A single histidine, the only one in the protein, sits in a loop at the edge of this site, beside a largely hydrophobic surface formed by two helices. The target is an anti-anti-sigma factor from Georgenia, possibly just one domain of it, and the binder is an antibody Fv. All structures and binding changes here were predicted by computation, and none was confirmed by measurement.

Target sequence: MPPGSGSADNAAPWSGSTAVLTAGDRTRLVLAGEVDASMNEELATCTTEITRLGQPLDVDVRNVTFMDSSVLAVIARLTQRLSGPVRVIGPSESVRFLLELTHLVDVIEILDEDPDA

Starting antibody: VH: EVQLQQSGPELVKPGASVKMSCKASGYTYPFSLDHWNKQSHGKSLEWIGYIGEDDIIKGYNHKFKGKATLTVDKSSSTAYMDVRTLTSEDSAVYYCGRIDESYSVYWGQGTTLTVSS VL: DVLMTQTPLSLPVSLGDQASISCRSSQTLLYDSGINFLEWYLQKPGQSPKLLIYKASNRYSGVPDRFSGSGSGTDFTLKISRVEAEDLGVYYCFQSRQIPSTFGGGTKLEIK

Predicted complex (target, then binder):
Amino acid sequence: MPPGSGSADNAAPWSGSTAVLTAGDRTRLVLAGEVDASMNEELATCTTEITRLGQPLDVDVRNVTFMDSSVLAVIARLTQRLSGPVRVIGPSESVRFLLELTHLVDVIEILDEDPDA
Amino acid sequence: EVQLQQSGPELVKPGASVKMSCKASGYTYPFSLDHWNKQSHGKSLEWIGYIGEDDIIKGYNHKFKGKATLTVDKSSSTAYMDVRTLTSEDSAVYYCGRIDESYSVYWGQGTTLTVSS
Amino acid sequence: DVLMTQTPLSLPVSLGDQASISCRSSQTLLYDSGINFLEWYLQKPGQSPKLLIYKASNRYSGVPDRFSGSGSGTDFTLKISRVEAEDLGVYYCFQSRQIPSTFGGGTKLEIK
């Protein structure tokens, strides 16, 4: 699918999505697709809700194909606001590279598989 | 092609502050980190820090905490470094650099700072 | 802080010689991803440094294939198979695995 082809941009197959889930004593932020600055309002809402819940956080990136500095900033911000280490689930090679390049890997925990599976 | 243009040379007195700029021109990728390096005459380079997002995606060499402050203005594609409480030991050439998600690496031409009483 | 030790400090050569520069880090530069965050730079007088090698062994765009990087973990080598006049200058290794990122002390490649 070429970029920018959809009339309902949020429904395009390569567009990003977010969801905040509660699983027991942890919160899970699920990201998928191309997650970038176009989703800043949605990401800010997620950040506020996750901070309000105050539980330890998992960020599930197994289905992320692209993420930029705005998403990395959300992860960094949540790491500062929450008391436990944020866990990042299933980063692709490219996502892992960005986490390494920004040194976020030094303050998060990377999991290759879903710990609740 | 991205080019980094740094502000011109500075001659300042001890105790003053200076703010240097590093303006990027050309195509800008969605993700980039700006790095700053100091090189005293005849010596190796000393890494100062990096910034990708104002207060969130950044890191400093502990030797420069409280001495150097990095900021970025995304709308003008300009990174800044403020160096305070200058002494003769701050005299050096200061380089800005930029790395993006494609591992394209750019360096500015350097800003010469001379601190003289 | 990660100490980066380069040897030799000065490397006199004749044009056409092979040159080899060593860089040793005090801590591993390897992430679990398998990436070594180690770069090699060349700085000529009056110029900013120019990237030659990234991720320990990848040649940066436009860099001649006579330059090669190798090594992993704590021991890294830059080789120049046939030194040309434009290769003269000071070589630095650089790690970005840990904050603060650090440079080696440099190796000056110069004519005998």
């Amino acid at each position: 699918m070429p970029p920018g082809s959809g009339s309902a941009d949020n429904a395009a197959p390569w567009s990003g999505s977010t969801a905040v889930l509660t699983a027991g004593d942890r919160t899970r932020l699920v990201l998928a697709g191309e997650v970038d600055a176009s989703m800043n309002e949605e990401l800010a809402t997620c950040t506020t809700e996750i901070t309000r819940l105050g539980q330890p956080l998992d960020v599930d990136v197994r289905n992320v194909t692209f993420m930029d500095s705005s998403v990395l900033a959300v992860i960094a911000r949540l790491t500062q606001r929450l008391s436990g280490p944020v866990r990042v689930i299933g980063p692709s090679e490219s996502v892992r590279f960005l986490l390494e390049l920004t040194h976020l890997v030094d303050v998060i925990e990377i999991l290759d598989e879903d710990p609740d599976a | 092609e991205v080019q980094l243009q740094q502000s011109g040379p500075e001659l300042v007195k001890p105790g003053a502050s200076v703010k240097m700029s590093c303006k990027a021109s050309g195509y800008t990728y969605p993700f980039s980190l700006d790095h700053w390096n100091k090189q005293s005459h005849g010596k190796s380079l000393e890494w100062i820090g990096y910034i990708g997002e104002d207060d969130i995606i950044k890191g400093y060499n502990h030797k420069f905490k409280g001495k150097a402050t990095l900021t970025v203005d995304k709308s003008s594609s300009t990174a800044y470094m403020d160096v305070r409480t200058l002494t003769s030991e701050d005299s050096a050439v200061y380089y800005c650099g930029r790395i993006d998600e494609s591992y394209s690496v750019y360096w500015g031409q350097g800003t010469t700072l001379t601190v003289s009483s | 802080d990660v100490l980066m030790t380069q040897t030799p400090l000065s490397l006199p050569v004749s044009l056409g010689d092979q040159a080899s520069i060593s860089c040793r880090s005090s801590q591993t530069l390897l992430y679990d991803s398998g990436i070594n965050f180690l770069e090699w730079y060349l700085q000529k007088p009056g110029q900013s440094p120019k990237l030659l090698i990234y991720k320990a062994s990848n040649r940066y765009s436009g860099v001649p294939d006579r330059f090669s990087g190798s090594g992993s973990g704590t021991d890294f080598t830059l080789k120049i198979s046939r030194v040309e006049a434009e290769d003269l200058g000071v070589y630095y290794c650089f790690q970005s695995r840990q904050i603060p990122s650090t440079f080696g002390g440099g190796t000056k490649l110069e004519i005998k």

Residues are numbered sequentially along each chain, not by an antibody scheme. At the start, the heavy chain covered the target helix bearing Leu72 and Ala73 and reached across to Phe97, Leu101 and Thr102 on the other. The light chain met target Glu100 and Asp106, and both chains touched the histidine, His103. Each variant was built on the best design so far, the incumbent.

## Variant 1: heavy-chain D54E and I56V

Both changes were in CDR-H2, where Asp54 had no steady contact and Ile56 lay against target Ala73, Ala76 and Arg77. The predicted effect of the pair on binding was positive, and it became the incumbent.

Val56 kept the same partners, while Glu54 reached target Ser69, Ser70 and Ala73 and formed a salt bridge with Arg77. Heavy-chain Phe31 lost touch with target Leu101. Glutamate's extra reach was a plausible source of the gain, though neither change was tested alone.

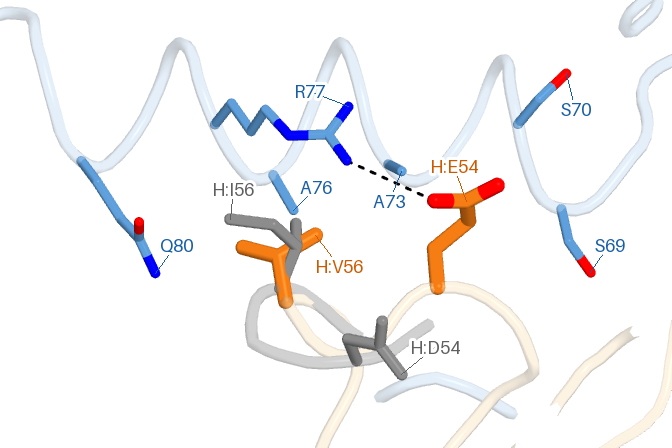
Heavy-chain D54E and I56V near target Ser69, Ala73 and Arg77, with old side chains gray, new ones orange and target residues blue. Only one of the repeated predictions is pictured each time, with dashes for its possible hydrogen bonds; the text follows the consensus of the predictions, so the two can differ.

## Variant 2: heavy-chain L33I and light-chain I99M

Leu33 in CDR-H1 rested on target Leu101 and Thr102, and Ile99 in CDR-L3 on His103. With these changes, recognition of the target was predicted to deteriorate sharply, so the incumbent stayed.

Ile33 kept both partners, but Met99 left His103 and only grazed target Asp106. Losing cover over the histidine may have mattered, although the contacts hardly explained so large a drop.

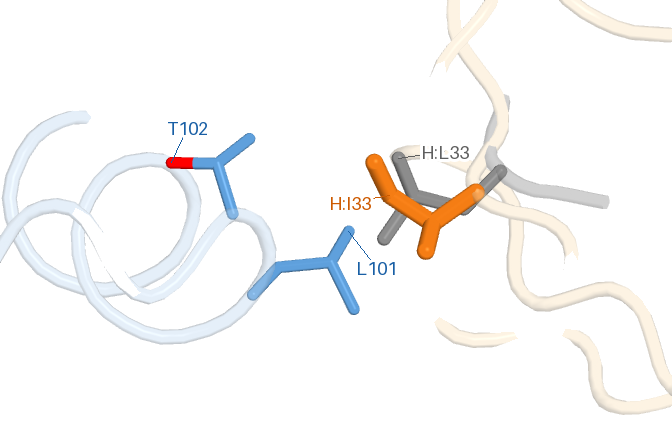
Heavy-chain L33I beside target Leu101 and Thr102.

## Variant 3: heavy-chain Y50H and V56D

In CDR-H2, Tyr50 hydrogen-bonded to the backbone of target Thr102 and leaned on His103, while Val56 covered Ala73, Ala76 and Arg77. As far as predicted binding went, the pair was severely detrimental and was dropped.

The antibody could no longer be placed reliably on the target. Histidine may have been too short to replace tyrosine, and aspartate would have put a charge against two alanines.

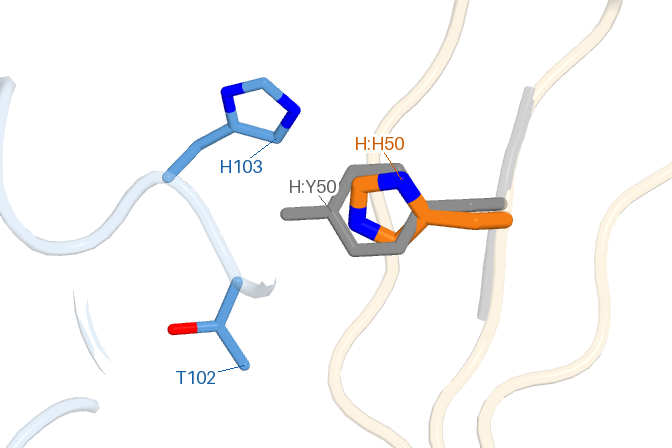
Heavy-chain Y50H, overlaid on the incumbent's pose, with target Thr102 and His103.

## Variant 4: heavy-chain Y50S and light-chain S96D

Tyr50, the partner of target Thr102 and His103, was changed along with Ser96 in CDR-L3, which only brushed His103. By prediction, this variant probably bound less strongly, and it was not kept.

Ser50 made no steady contact. Asp96 gained a hydrogen bond to His103, and heavy-chain Phe31 and Ile99 picked up target Leu101, but these apparently did not make up for the missing ring and its hydroxyl.

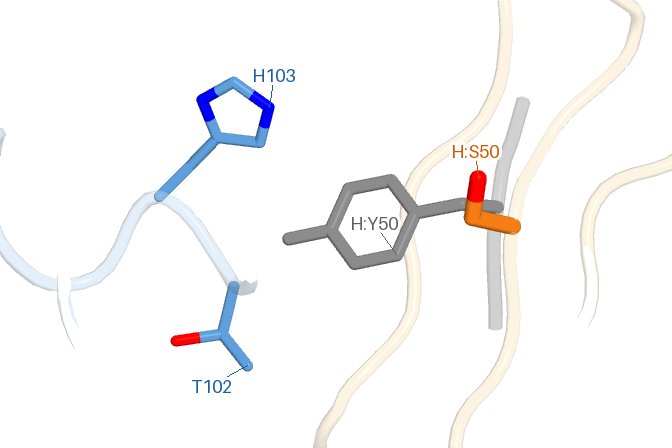
Heavy-chain Y50S with target Thr102 and His103.

## Variant 5: heavy-chain Y50L and light-chain R97N

Tyr50 lay against target Thr102 and His103, and Arg97 in CDR-L3 formed a salt bridge with Asp106. The computed effect on binding was strongly negative, leaving the incumbent in place.

No dependable binding geometry emerged. Leucine has no hydroxyl to offer a backbone and asparagine no charge to offer an aspartate, so two polar anchors were presumably lost together.

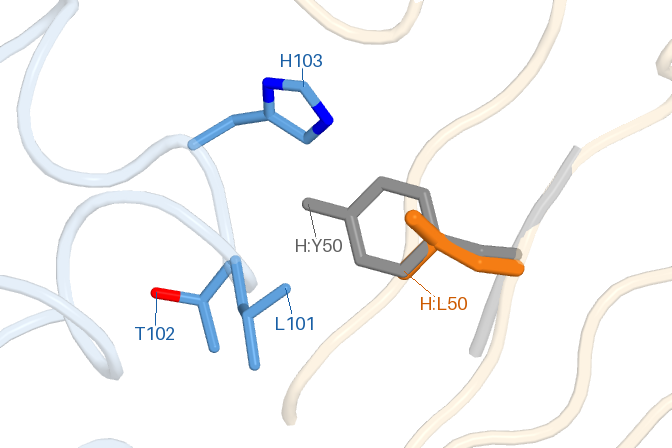
Heavy-chain Y50L, overlaid on the incumbent's pose, with target Leu101, Thr102 and His103.

## Variant 6: heavy-chain F31V and light-chain Y31R

Phe31 in CDR-H1 touched target Ser69, Leu72, Leu98 and Thr102, while Tyr31 in CDR-L1 lay on Glu100 and Val105. Recognition was expected to improve with both changes, and this became the incumbent.

Val31 settled against target Asp68, Leu72 and Leu98, and heavy-chain Ile99 met Leu101. Arg31 kept the tyrosine's partners and took over the Asp106 salt bridge from light-chain Arg97. A long, positive side chain plausibly suited this acidic edge, though the smaller valine may also have helped.

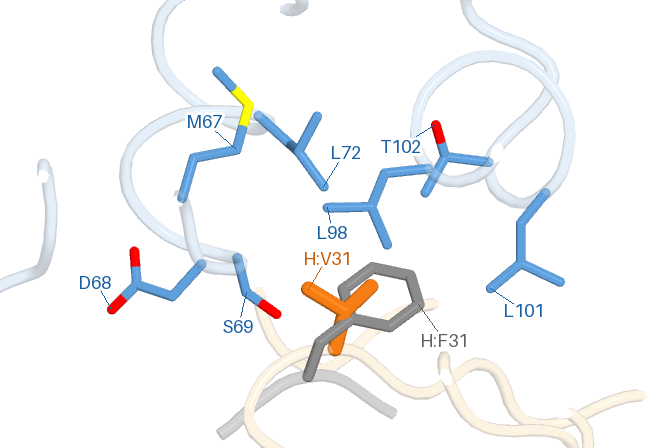
Heavy-chain F31V among target Asp68, Ser69, Leu72, Leu98 and Thr102.

## Variant 7: light-chain K55R and S96A

Lys55 in CDR-L2 barely reached target Phe97, and Ser96 barely reached His103. For binding, the pair was modelled as detrimental and was discarded.

Arg55 lay against Phe97, while Ala96 had no steady contact. Heavy-chain Leu33 lost its contact with target Thr102 and Tyr50 its hydrogen bond there, which hinted at a shift in seating without establishing the cause.

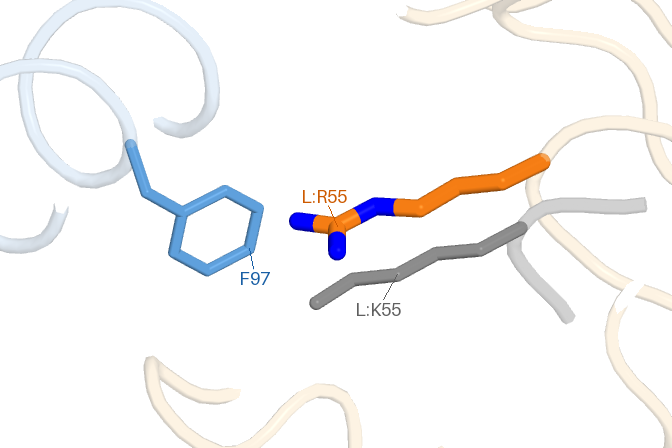
Light-chain K55R beside target Phe97.

## Variant 8: heavy-chain Y103H and light-chain F37L

Tyr103 in CDR-H3 rested on target Phe97, and Phe37 in CDR-L1 on Glu100. This variant was predicted to bind less strongly, so the incumbent held.

The new histidine still met Phe97, but Leu37 had no steady partner, and the heavy chain lost some contact with target Thr102 and Ala73. Shrinking both side chains likely left this helix less well covered.

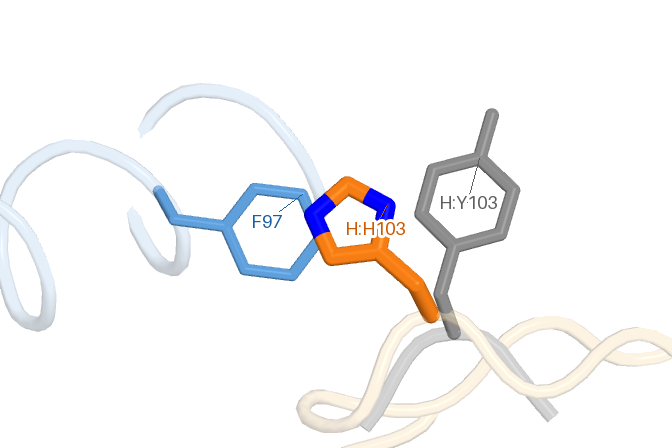
Heavy-chain Y103H beside target Phe97.

## Variant 9: heavy-chain P30V and light-chain D32E

Pro30 in CDR-H1 touched target Phe66 and Asp68, with its backbone hydrogen-bonded to Ser69. Asp32 in CDR-L1 only skimmed Arg96. The predicted effect on binding was neutral, and the incumbent was retained.

Val30 reproduced the proline's contacts, and Glu32 stayed just as marginal. A backbone bond needs no particular side chain, which may explain why another compact, nonpolar residue served.

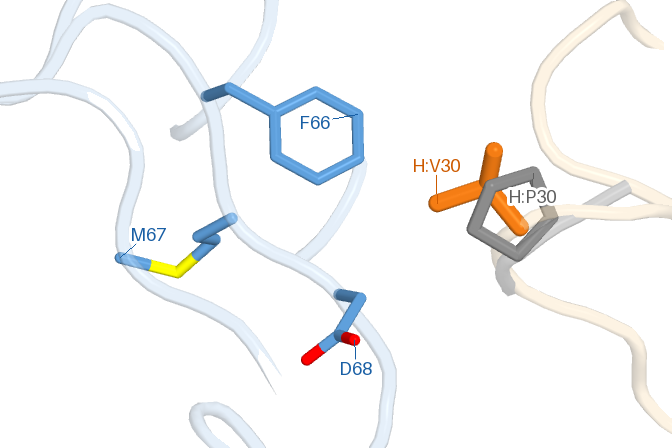
Heavy-chain P30V by target Phe66, Met67 and Asp68.

## Variant 10: heavy-chain I99F and light-chain F37N

Ile99 in CDR-H3 touched target Leu101, and Phe37 touched Glu100. With these two replaced, recognition was predicted to deteriorate, and neither change was kept.

Phe99 still met Leu101, and heavy-chain Glu101 reached target Leu98, but Asn37 made no steady contact and the heavy-chain Tyr50 hydrogen bond disappeared. As with leucine, a smaller residue at light-chain 37 seemed unable to span the gap.

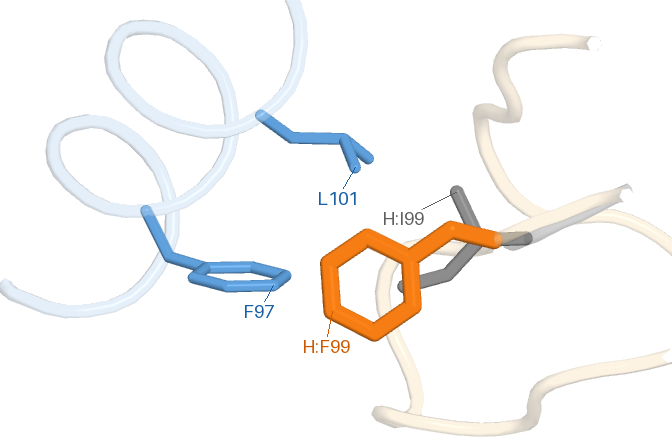
Heavy-chain I99F with target Phe97 and Leu101.

## Variant 11: heavy-chain I57Y and Y103T

Ile57 in CDR-H2 sat between the helices, on target Leu72, Ala73 and Thr102, while Tyr103 covered Phe97. In terms of computed binding, the pair was highly detrimental and was rejected.

The model gave no trustworthy placement. Tyrosine may have crowded the space between the helices, while threonine offered Phe97 far less surface.

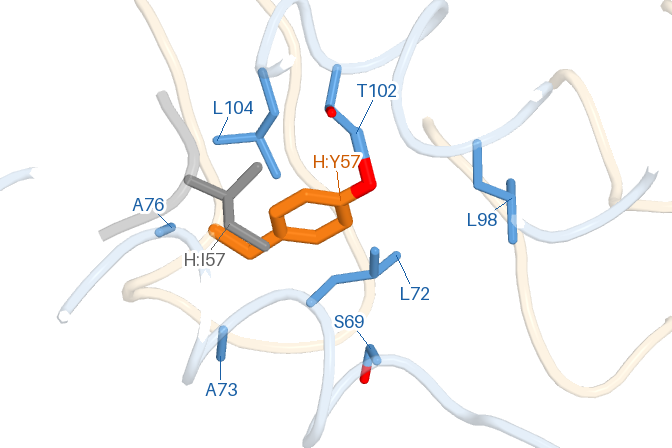
Heavy-chain I57Y among target Leu72, Ala73, Ala76 and Thr102.

## Variant 12: heavy-chain V56L and Y103H

Val56 lay over target Ala73, Ala76 and Arg77, and Tyr103 against Phe97. The prediction was that this variant bound far less strongly, so the incumbent remained.

Leu56 kept only Arg77, and the new histidine scarcely touched Phe97. Isoleucine and valine, which both branch next to the backbone, had each covered the alanines, suggesting that shape mattered here as well as hydrophobicity.

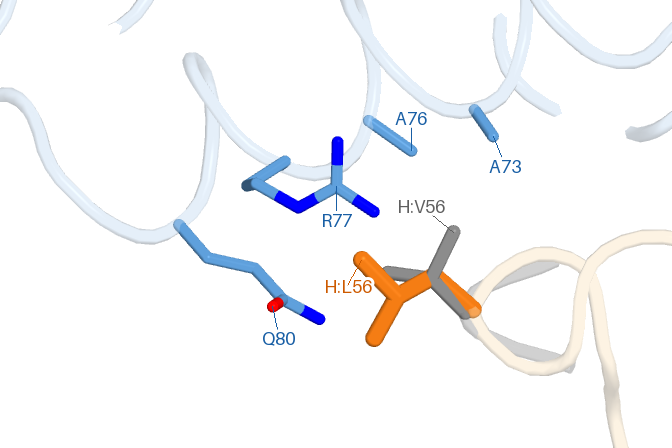
Heavy-chain V56L with target Ala73, Ala76, Arg77 and Gln80.

## Variant 13: heavy-chain S32H and light-chain I99T

Ser32 in CDR-H1 had no steady contact, and Ile99 rested on target His103. The modelled effect on binding was neutral, and the changes were not carried forward.

His32 just grazed target Ser69, while Thr99 hydrogen-bonded to His103. Unlike methionine, threonine stayed engaged with the histidine, perhaps trading nonpolar contact for a polar one. Heavy-chain Leu33 lost target Thr102 and Tyr50 its hydrogen bond, so that bond was apparently not indispensable.

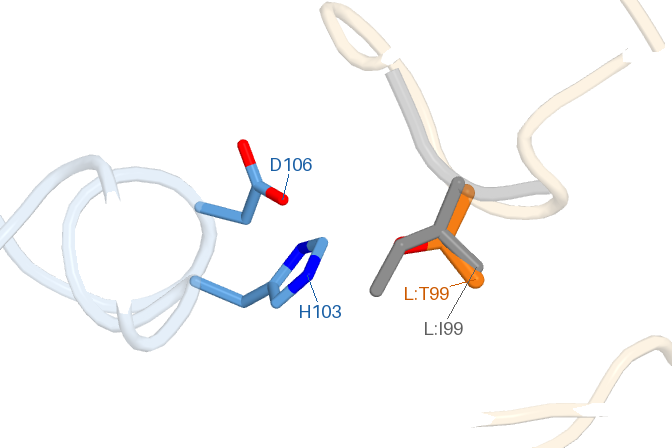
Light-chain I99T with target His103 and Asp106.

## Variant 14: heavy-chain I57V and light-chain R31H

Ile57 touched target Leu72, Ala73 and Thr102, while Arg31 lay on Glu100 and Val105 and paired with Asp106. Recognition was expected to deteriorate badly with these changes, and both were dropped.

The complex had no convincing predicted arrangement. Valine may have underfilled the space between the helices, and histidine, shorter and mostly uncharged, was an unlikely substitute in the salt bridge.

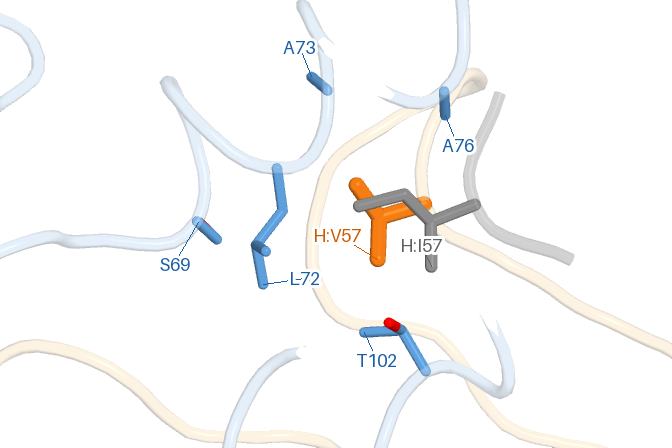
Heavy-chain I57V among target Leu72, Ala73, Ala76 and Thr102.

## Variant 15: heavy-chain V56S and light-chain S33I

Val56 covered target Ala73, Ala76 and Arg77. Ser33 in CDR-L1 touched Arg96 and hydrogen-bonded to Glu100. As far as binding went, the pair was predicted to be detrimental and was set aside.

Ser56 kept Arg77 and made hydrogen bonds involving target Ala73 and Gln80, but no longer covered the alanines. Ile33 kept Arg96 and lost the Glu100 bond. Each position had arguably been given the polarity better suited to the other.

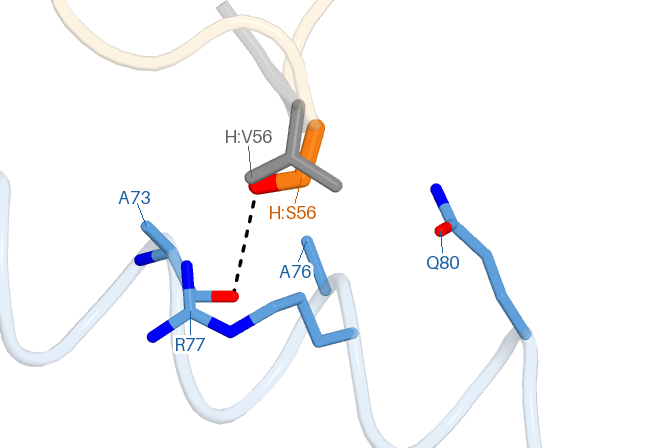
Heavy-chain V56S with target Ala73, Ala76, Arg77 and Gln80.

## Variant 16: heavy-chain Y103P and light-chain S33V

Tyr103 rested on target Phe97, and Ser33 engaged Arg96 and Glu100. According to the model, this variant probably bound less strongly, and the incumbent stood.

Pro103 still touched Phe97, but Val33 barely reached Arg96 and, like isoleucine, had no hydroxyl for Glu100. Light-chain Arg31 also lost Glu100, so a neglected glutamate was one plausible cause, alongside proline's constraint on CDR-H3.

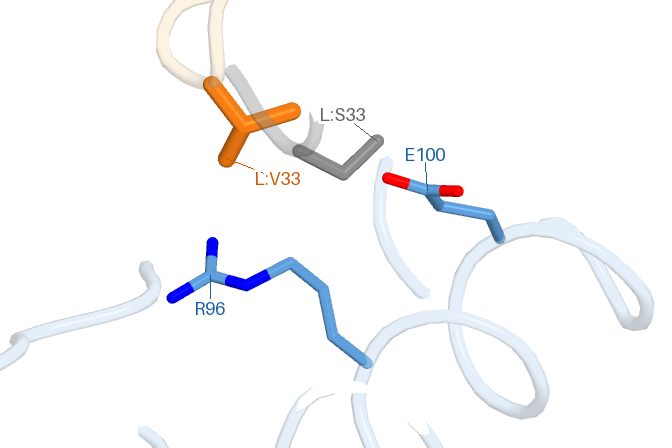
Light-chain S33V with target Arg96 and Glu100.

## Variant 17: heavy-chain S32Y and light-chain F37W

Ser32 had no steady partner, and Phe37 touched only target Glu100. The predicted effect on binding was positive, and this variant became the incumbent.

Tyr32 merely brushed target Ser69, and heavy-chain Leu33 lost Leu101. Trp37, however, spread across target Phe97, Glu100 and Leu101 and hydrogen-bonded to Glu100. A broad ring with an NH donor suited this mixed surface, making tryptophan the likelier contributor, though it was not tested alone.

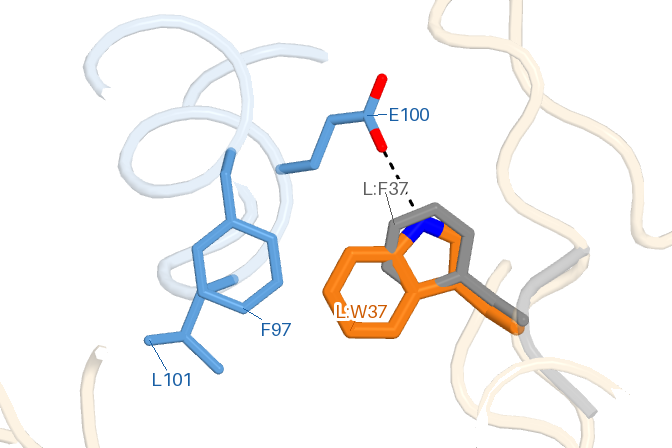
Light-chain F37W with target Phe97, Glu100 and Leu101.

## The final design and what the target wants

Variant 17 was the best overall, with a confidently modelled interface and far better predicted binding than the start. It carried heavy-chain F31V, S32Y, D54E and I56V, plus light-chain Y31R and F37W.

Final antibody: VH: EVQLQQSGPELVKPGASVKMSCKASGYTYPVYLDHWNKQSHGKSLEWIGYIGEEDVIKGYNHKFKGKATLTVDKSSSTAYMDVRTLTSEDSAVYYCGRIDESYSVYWGQGTTLTVSS VL: DVLMTQTPLSLPVSLGDQASISCRSSQTLLRDSGINWLEWYLQKPGQSPKLLIYKASNRYSGVPDRFSGSGSGTDFTLKISRVEAEDLGVYYCFQSRQIPSTFGGGTKLEIK

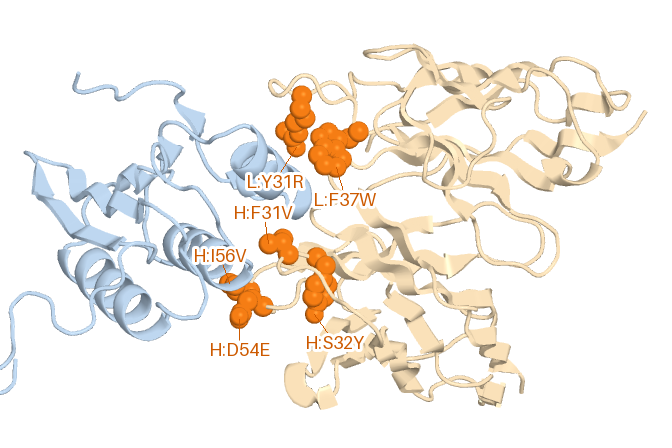
The whole final complex, with the target pale blue, the antibody pale orange and side chains differing from the start as orange spheres.

Because changes came in pairs, preferences at single positions remained inferences. On the heavy chain, the predictions favored branched nonpolar residues over the hydrophobic core: Val31 on target Leu72 and Leu98, Val56 over Ala73 and Ala76, and Ile57 between the helices. They also favored Tyr50 against target Thr102 and His103, and Tyr103 on Phe97. Glu54 was preferred for its apparent reach to target Ser69 and Ala73, although its Arg77 salt bridge was absent from the final model.

On the light chain, they favored hydrogen-bond donors and positive charge along the acidic edge: Arg31 for target Asp106, Ser33 for Glu100, and the large Trp37 across Phe97, Glu100 and Leu101. Position 99 accepted isoleucine or threonine against target His103.

The predictions argued against replacing either heavy-chain tyrosine at 50 or 103, resizing heavy-chain Ile57, putting leucine or a polar residue at heavy-chain 56, removing the light-chain Ser33 hydroxyl, or shrinking light-chain 37.